Side-chain replacements in a minibinder for an NPH3 domain-containing protein

The target is an NPH3 domain-containing protein from Mesangiospermae.

Target sequence: MAFLSSLLKSAIAASASTSCRSDLERRIGLQLDQAIIEDILIPTNLNGNNHCPLYDTDSVLRIFSIFLNLDEDDEEDNHPRDESEMVYDFDSLGSPKQSSIIKVSKLLDNYLAEVALDSNLTPSKFIALAELLPDHARMVYDGLYRAVDIFLKVR

Starting binder sequence: SEEEKQIEALIAEVERILAEAEDPEDWLIRILRYLLRIFKFSGHKLFRMFRRQVRRIKRLLERQRAANQ

Predicted structure:
Amino acid sequence: MAFLSSLLKSAIAASASTSCRSDLERRIGLQLDQAIIEDILIPTNLNGNNHCPLYDTDSVLRIFSIFLNLDEDDEEDNHPRDESEMVYDFDSLGSPKQSSIIKVSKLLDNYLAEVALDSNLTPSKFIALAELLPDHARMVYDGLYRAVDIFLKVR
Amino acid sequence: SEEEKQIEALIAEVERILAEAEDPEDWLIRILRYLLRIFKFSGHKLFRMFRRQVRRIKRLLERQRAANQ
Repeated sequence: MAFLSSLLKSAIAASASTSCRSDLERRIGLQLDQAIIEDILIPTNLNGNNHCPLYDTDSVLRIFSIFLNLDEDDEEDNHPRDESEMVYDFDSLGSPKQSSIIKVSKLLDNYLAEVALDSNLTPSKFIALAELLPDHARMVYDGLYRAVDIFLKVR
Repeated sequence: SEEEKQIEALIAEVERILAEAEDPEDWLIRILRYLLRIFKFSGHKLFRMFRRQVRRIKRLLERQRAANQ
């Protein structure tokens, strides 16, 4: 995770192609339940302007969307190639989907709290990030309320 | 119970604010609508935190209206 995050940060800073950035975002999204907050605090390329947001929230929105779609796809696909091996690998320790969703939900709420401090973050981007999780995926709400409180206080 | 009455009154107040909003796409209205949805889905968990957020949004809406006059 830290290596992929470092590559994405370098790609953004170097104005790499959309294809390069999309590949890195997809790879990070596939492992998002292994991420820590530092992995997704991605500086914006436009950081030379005091009126620009400090963080690239668009990249993070795409990363979370990739993870959430993959988790949904895994539930619907039922692993058509080798169902017995997939069941064995995933079910030996319980459902990885639920524990991964909990980790990613907490990560998102921590991310929201960090970027809420940036008064240049548009409300539309803050709301879009908060609404990424379907309502049933968020098991704990205190982190979300704290992030909203910070956002409202800065404004 | 008394808390249930307070919860019902707060929900009704928030729904009135949302229905009477001049601009449904205003960011304060969008946040309030999202918080109401979350509060209802959670089964009214964290009532005191929700109430505090509603009070703050109401103050910000009043400031916004005063600035536009």

Nothing here rests on measured binding; every structure and effect is a prediction.

1. Problem: In what direction, if any, would F to A at position 50, in the binder's helix 3, move predicted binding? Solution: Sharply downward. F50 packs against target Y145, whereas alanine holds no steady contact. Binder W27, L35 and R56 also lose contacts, suggesting that the ring supports the surrounding interface.

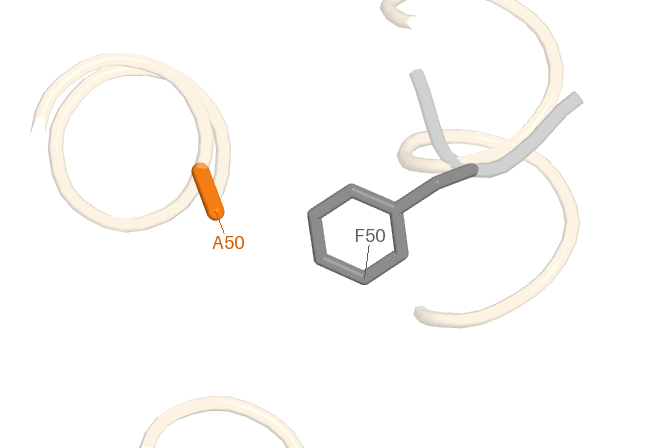
F to A at position 50, with the old binder overlaid on the new pose, old side chain gray, new one orange, and no target residue (otherwise blue) near enough to draw. Each close-up shows one of several predicted models, with close polar atoms joined by dashes; the description keeps to bonds found in a majority of the models.

2. Problem: Does predicted binding survive L to V at position 28 and Y to E at position 34, both in helix 2, intact? Solution: No, it weakens greatly. L28 only grazes target L152, but Y34 lies against target A130, E131 and L144 and hydrogen-bonds to R138 and the A130 backbone. The variant cannot be placed reliably. Glutamate may repel E131, though neither replacement is tested alone.

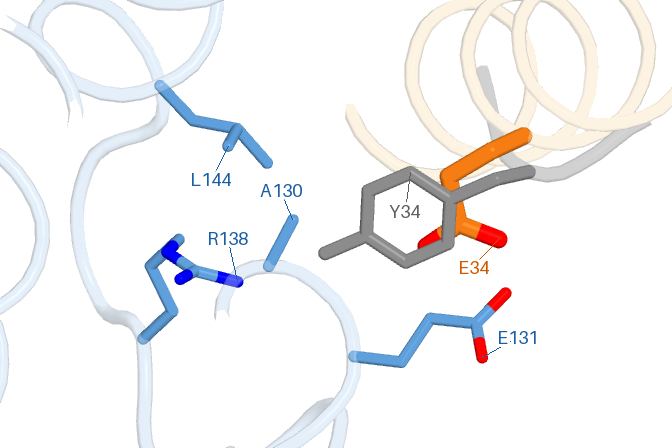
Y to E at position 34, with target A130, E131, R138 and L144.

3. Problem: Should F to R at position 41 (helix 2) with Q to S at position 53 (helix 3) bind worse than the incumbent, the best design so far? Solution: Yes, far worse, by prediction. F41 rests on target D135 and H136, and Q53 on target Y145 and V148. Serine may be too short to cover that patch, but no dependable pose emerges to show which replacement matters.

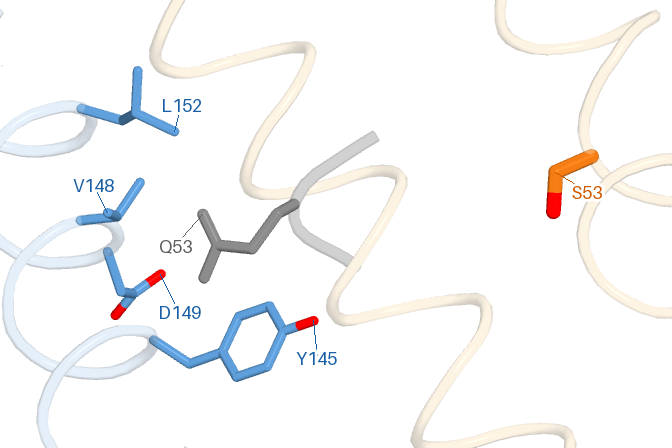
Q to S at position 53, overlaid on the earlier pose, with target Y145, V148, D149 and L152.

4. Problem: Which way, if any, would L to I at position 46, in the loop between helices 2 and 3, move predicted binding? Solution: Steeply downward. L46 nestles against target Y141, D142 and Y145, while isoleucine keeps no lasting contact. The binder shifts, and its W27, L35 and I38 each lose a contact. The two side chains are isomers, so shape is the likely cause.

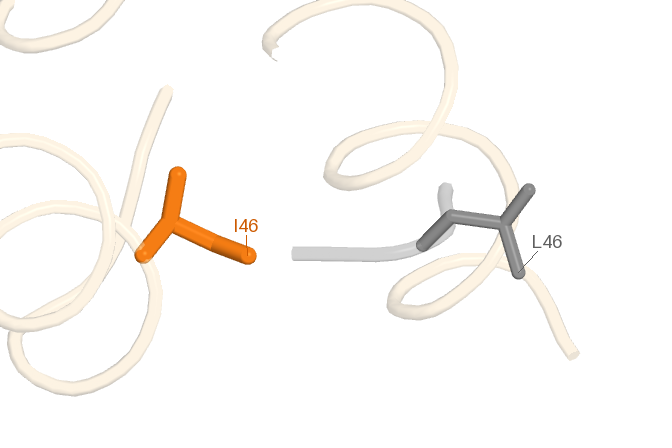
L to I at position 46, with the old binder overlaid on the new pose and no target residue near enough to draw.

5. Problem: Does modelled binding survive L to Y at position 35 and I to T at position 38, both in helix 2? Solution: No, it falls a long way. Y35 still meets target Y145 and V148, as leucine does. T38 keeps target Y141 and trades L144 for a hydrogen bond to Y145. Binder F50 loses its contact with Y145, perhaps through crowding by the larger Y35.

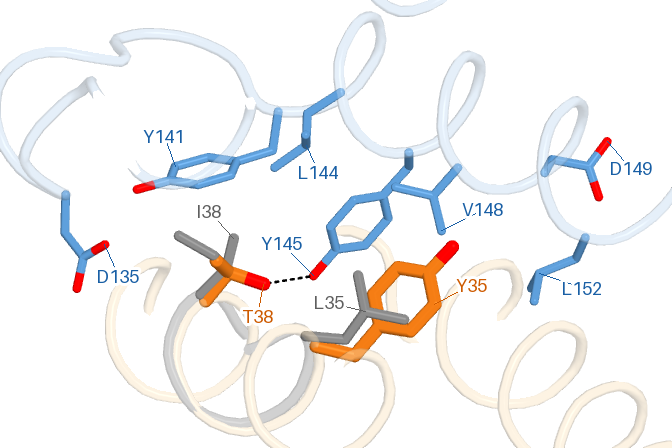
L to Y at position 35 and I to T at position 38, with target Y141, L144, Y145 and V148 among those drawn.

6. Problem: Is I to F at position 38 with Q to W at position 53 expected to bind worse than the incumbent? Solution: Yes, much worse. I38 fits against target Y141 and L144, and Q53 against target Y145 and V148. With large rings at both positions the pose becomes uncertain, and either ring might overfill its space.

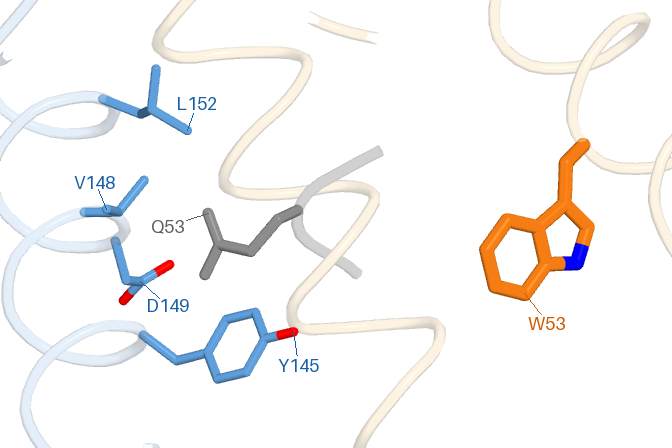
Q to W at position 53, overlaid on the earlier pose, with target Y145, V148, D149 and L152.

7. Problem: In what direction would L to G at position 35 and I to V at position 38 move predicted binding? Solution: Far downward. Both shrink side chains that cover target Y141, L144, Y145 and V148, and no trustworthy pose remains. Glycine also destabilizes helices, making it the likelier, though unproven, cause.

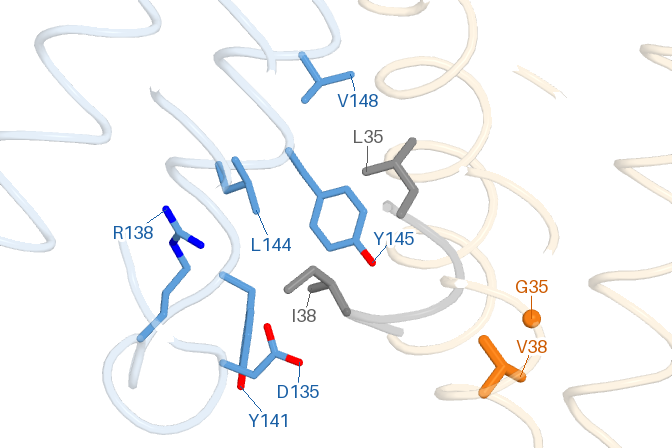
L to G at position 35 and I to V at position 38, overlaid on the earlier pose, with target Y141, L144, Y145 and V148 among those drawn.

8. Problem: Does predicted binding survive F to D at position 50 and R to M at position 52, both in helix 3? Solution: No, it weakens severely. D50 still touches target Y145, but a small charged group is probably a poor substitute for a ring. Methionine also gives up R52's faint contact with acidic target D149, so either could contribute.

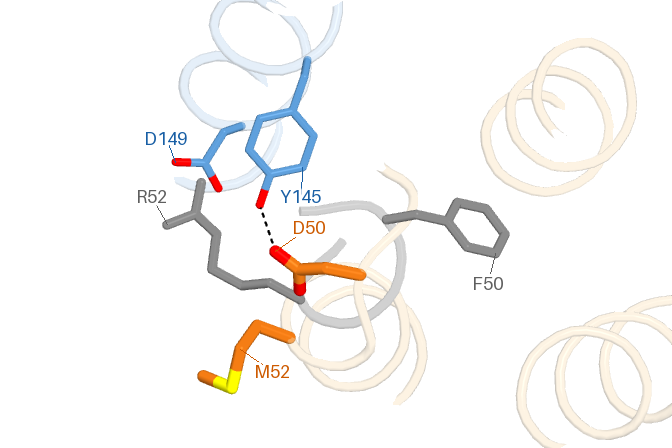
F to D at position 50 and R to M at position 52, with target Y145 and D149.

9. Problem: Should Q to M at position 53, on its own, bind worse than the incumbent? Solution: Yes, it is predicted to be far worse. Q53 lies on target Y145 and V148, yet the similarly sized methionine yields no reliable pose. The position may need a polar group, though these contacts do not show why.

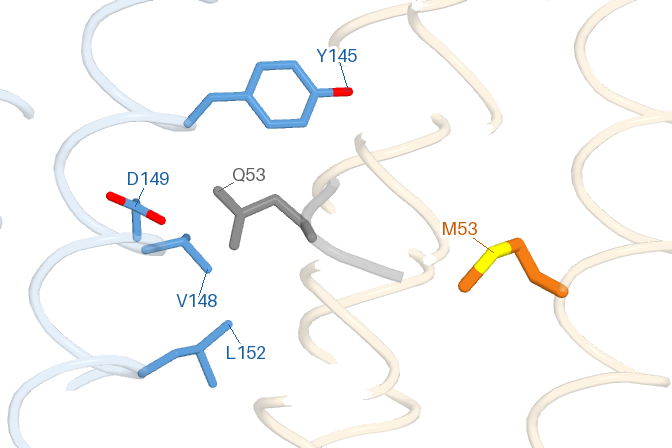
Q to M at position 53, overlaid on the earlier pose, with target Y145, V148, D149 and L152.

10. Problem: Which way, if any, would Q to H at position 53 move computed binding? Solution: It stays about level. H53 retains target Y145 and V148, adds D149, and hydrogen-bonds to the backbone of Y145 and D149. This fits a preference for a medium-sized polar residue, but the extra bonds bring no clear gain. The starting design remains the incumbent.

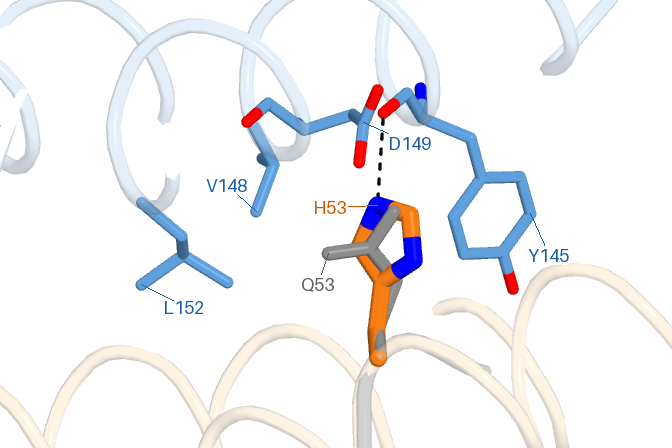
Q to H at position 53, with target Y145, V148, D149 and L152.

11. Problem: Does predicted binding survive I to T at position 38 alone? Solution: Yes, and it improves. Threonine keeps target Y141, releases L144 and hydrogen-bonds to Y145. The backbone of binder L35 and F39 now bonds to Y145 too, suggesting that a smaller, polar side chain lets this tyrosine settle against helix 2. The loss in trial 5 therefore points to Y35. This variant becomes the incumbent.

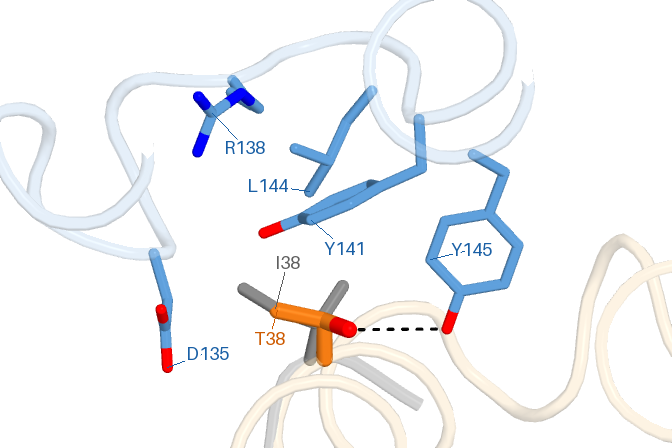
I to T at position 38, with target D135, R138, Y141, L144 and Y145.

12. Problem: Should Y to M at position 34 with F to R at position 41 bind worse than the incumbent? Solution: No, it is predicted to bind better. M34 keeps target A130 and E131 but gives up L144 and tyrosine's hydrogen bonds. R41 stays on acidic target D135 and exchanges H136 for Y141. Binder R30 gains a salt bridge to target E131, and binder M49 reaches target D149. Neither replacement can be credited alone, and both join T38 in the incumbent.

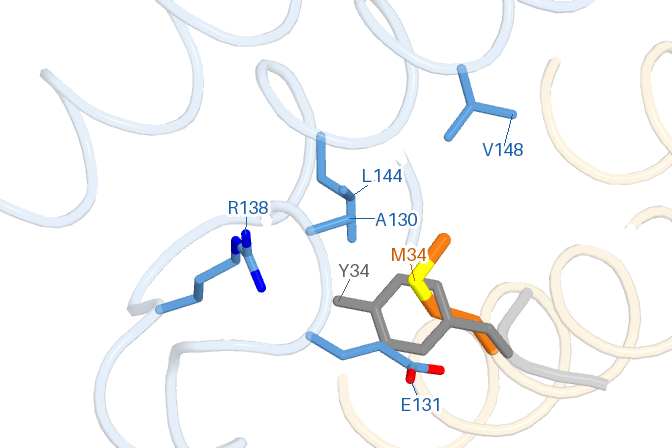
Y to M at position 34, with target A130, E131, R138, L144 and V148.

13. Problem: In what direction would T to I at position 38 move predicted binding? Solution: Downward. Isoleucine regains target L144, and binder L60 touches target L152, but the hydrogen bonds from binder positions 35, 38 and 39 to target Y145 vanish. Binder R41 also leaves target Y141. The polar network appears to be worth more than the hydrophobic contact, and T38 stays.

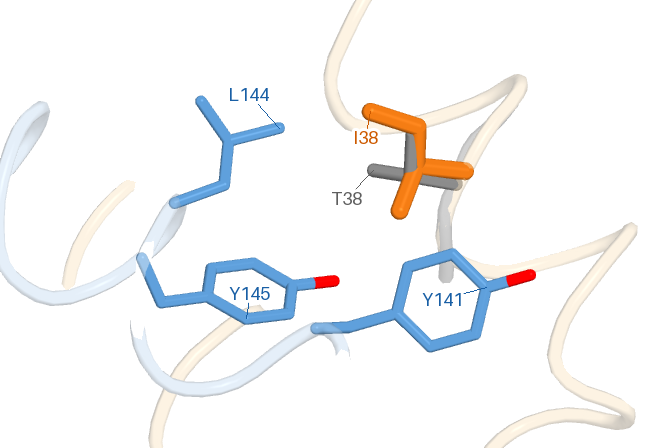
T to I at position 38, with target Y141, L144 and Y145.

14. Problem: Does modelled binding survive R to E at position 63, late in helix 3? Solution: Yes, essentially intact. R63 only brushes target R155, and glutamate finds no steady partner despite its complementary charge. Binder R37 gains a salt bridge to target E131, with no net benefit. Position 63 seems peripheral, and the incumbent keeps arginine.

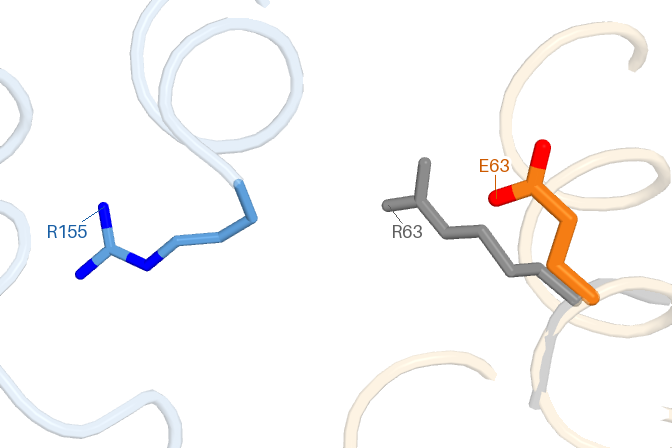
R to E at position 63, with target R155.

15. Problem: Should F to G at position 39 (helix 2) with F to I at position 50 bind worse than the incumbent? Solution: Yes, far worse in the prediction. I50 still touches target Y145, but the backbone bonds to it from binder positions 35 and 39 disappear. Binder L46 and M49 lose target D142 and D149, respectively. Glycine may loosen the helix, or isoleucine may give less support than a ring.

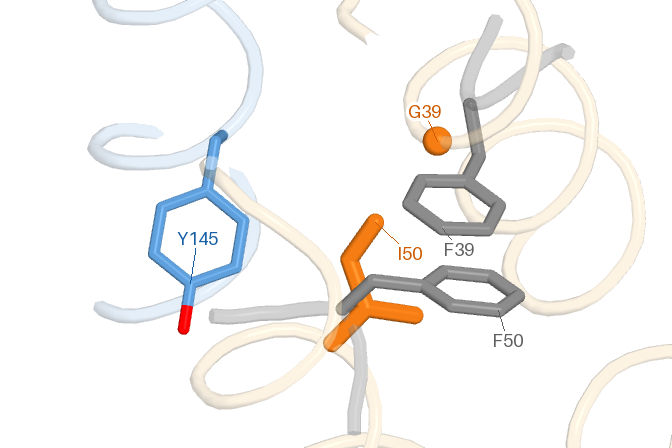
F to G at position 39 and F to I at position 50, with target Y145.

16. Problem: Which way, if any, would R to Y at position 37, in helix 2, move predicted binding? Solution: Strongly downward. R37 forms a salt bridge with target D135, which neutral tyrosine cannot reproduce, and the variant has no convincing pose. The charge pair probably helps position the helix.

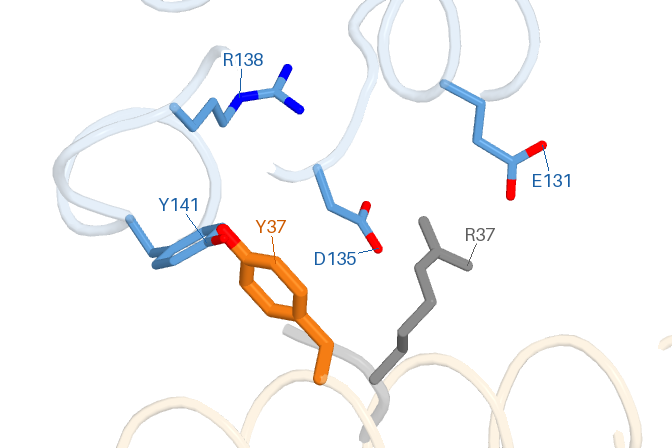
R to Y at position 37, overlaid on the earlier pose, with target E131, D135, R138 and Y141.

17. Problem: Does computed binding survive L to F at position 46? Solution: No, it drops steeply. The ring keeps target D142 and Y145 but loses Y141. Binder T38 picks up target L144, yet it and the binder's L35 backbone stop hydrogen-bonding to Y145. Together with trial 4, this suggests a site closely fitted to leucine.

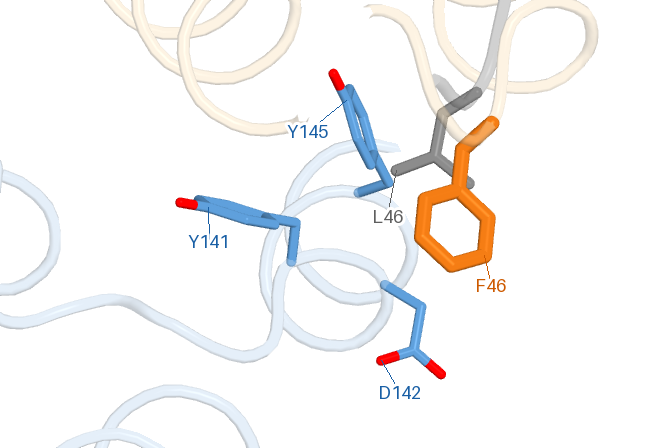
L to F at position 46, with target Y141, D142 and Y145.

18. Problem: Should R to A at position 41 bind worse than the incumbent? Solution: No, it is predicted to bind about equally well. Alanine loses target Y141 but still touches D135, against which binder R37 now also packs. The long, charged side chain seems dispensable here, although the incumbent retains it.

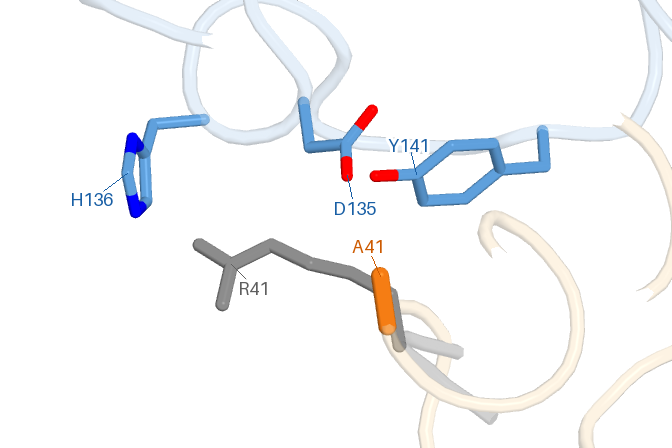
R to A at position 41, with target D135, H136 and Y141.

The best design overall comes from trial 12 and carries Y to M at position 34, I to T at position 38 and F to R at position 41. Its modelled interface is confident, and it is predicted to bind far better than the start.

Final binder sequence: SEEEKQIEALIAEVERILAEAEDPEDWLIRILRMLLRTFKRSGHKLFRMFRRQVRRIKRLLERQRAANQ

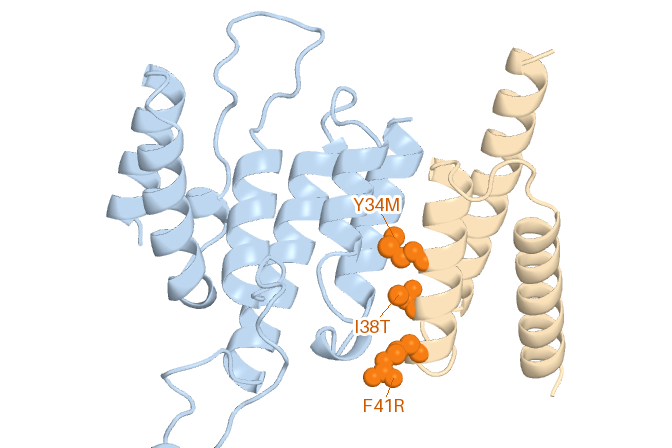
The final complex, with the target pale blue, the binder pale orange and the side chains that differ from the start as orange spheres.

The predictions favor a binder organized around target Y145. Binder T38 and the backbone at positions 35 and 39 hydrogen-bond to it, while L35, L46, M49 and F50 supply hydrophobic packing. They also favor a positive charge at binder position 37 facing target D135, and polar glutamine or histidine at position 53 near target D149. Binder M34 and R41 help as a pair, though positions 41 and 63 each tolerate a very different side chain. Binder W27, I31 and I57 cover the hydrophobic patch around target F151 and L152, and R30, R52 and R56 form salt bridges with target E131 or D149, but none of these is tested alone.

The predictions argue against reshaping binder L46, shrinking F50, and placing tyrosine at position 35 or 37 or methionine at position 53. Glycine in helix 2 and glutamate at position 34 are also suspect, though each appears only alongside another replacement.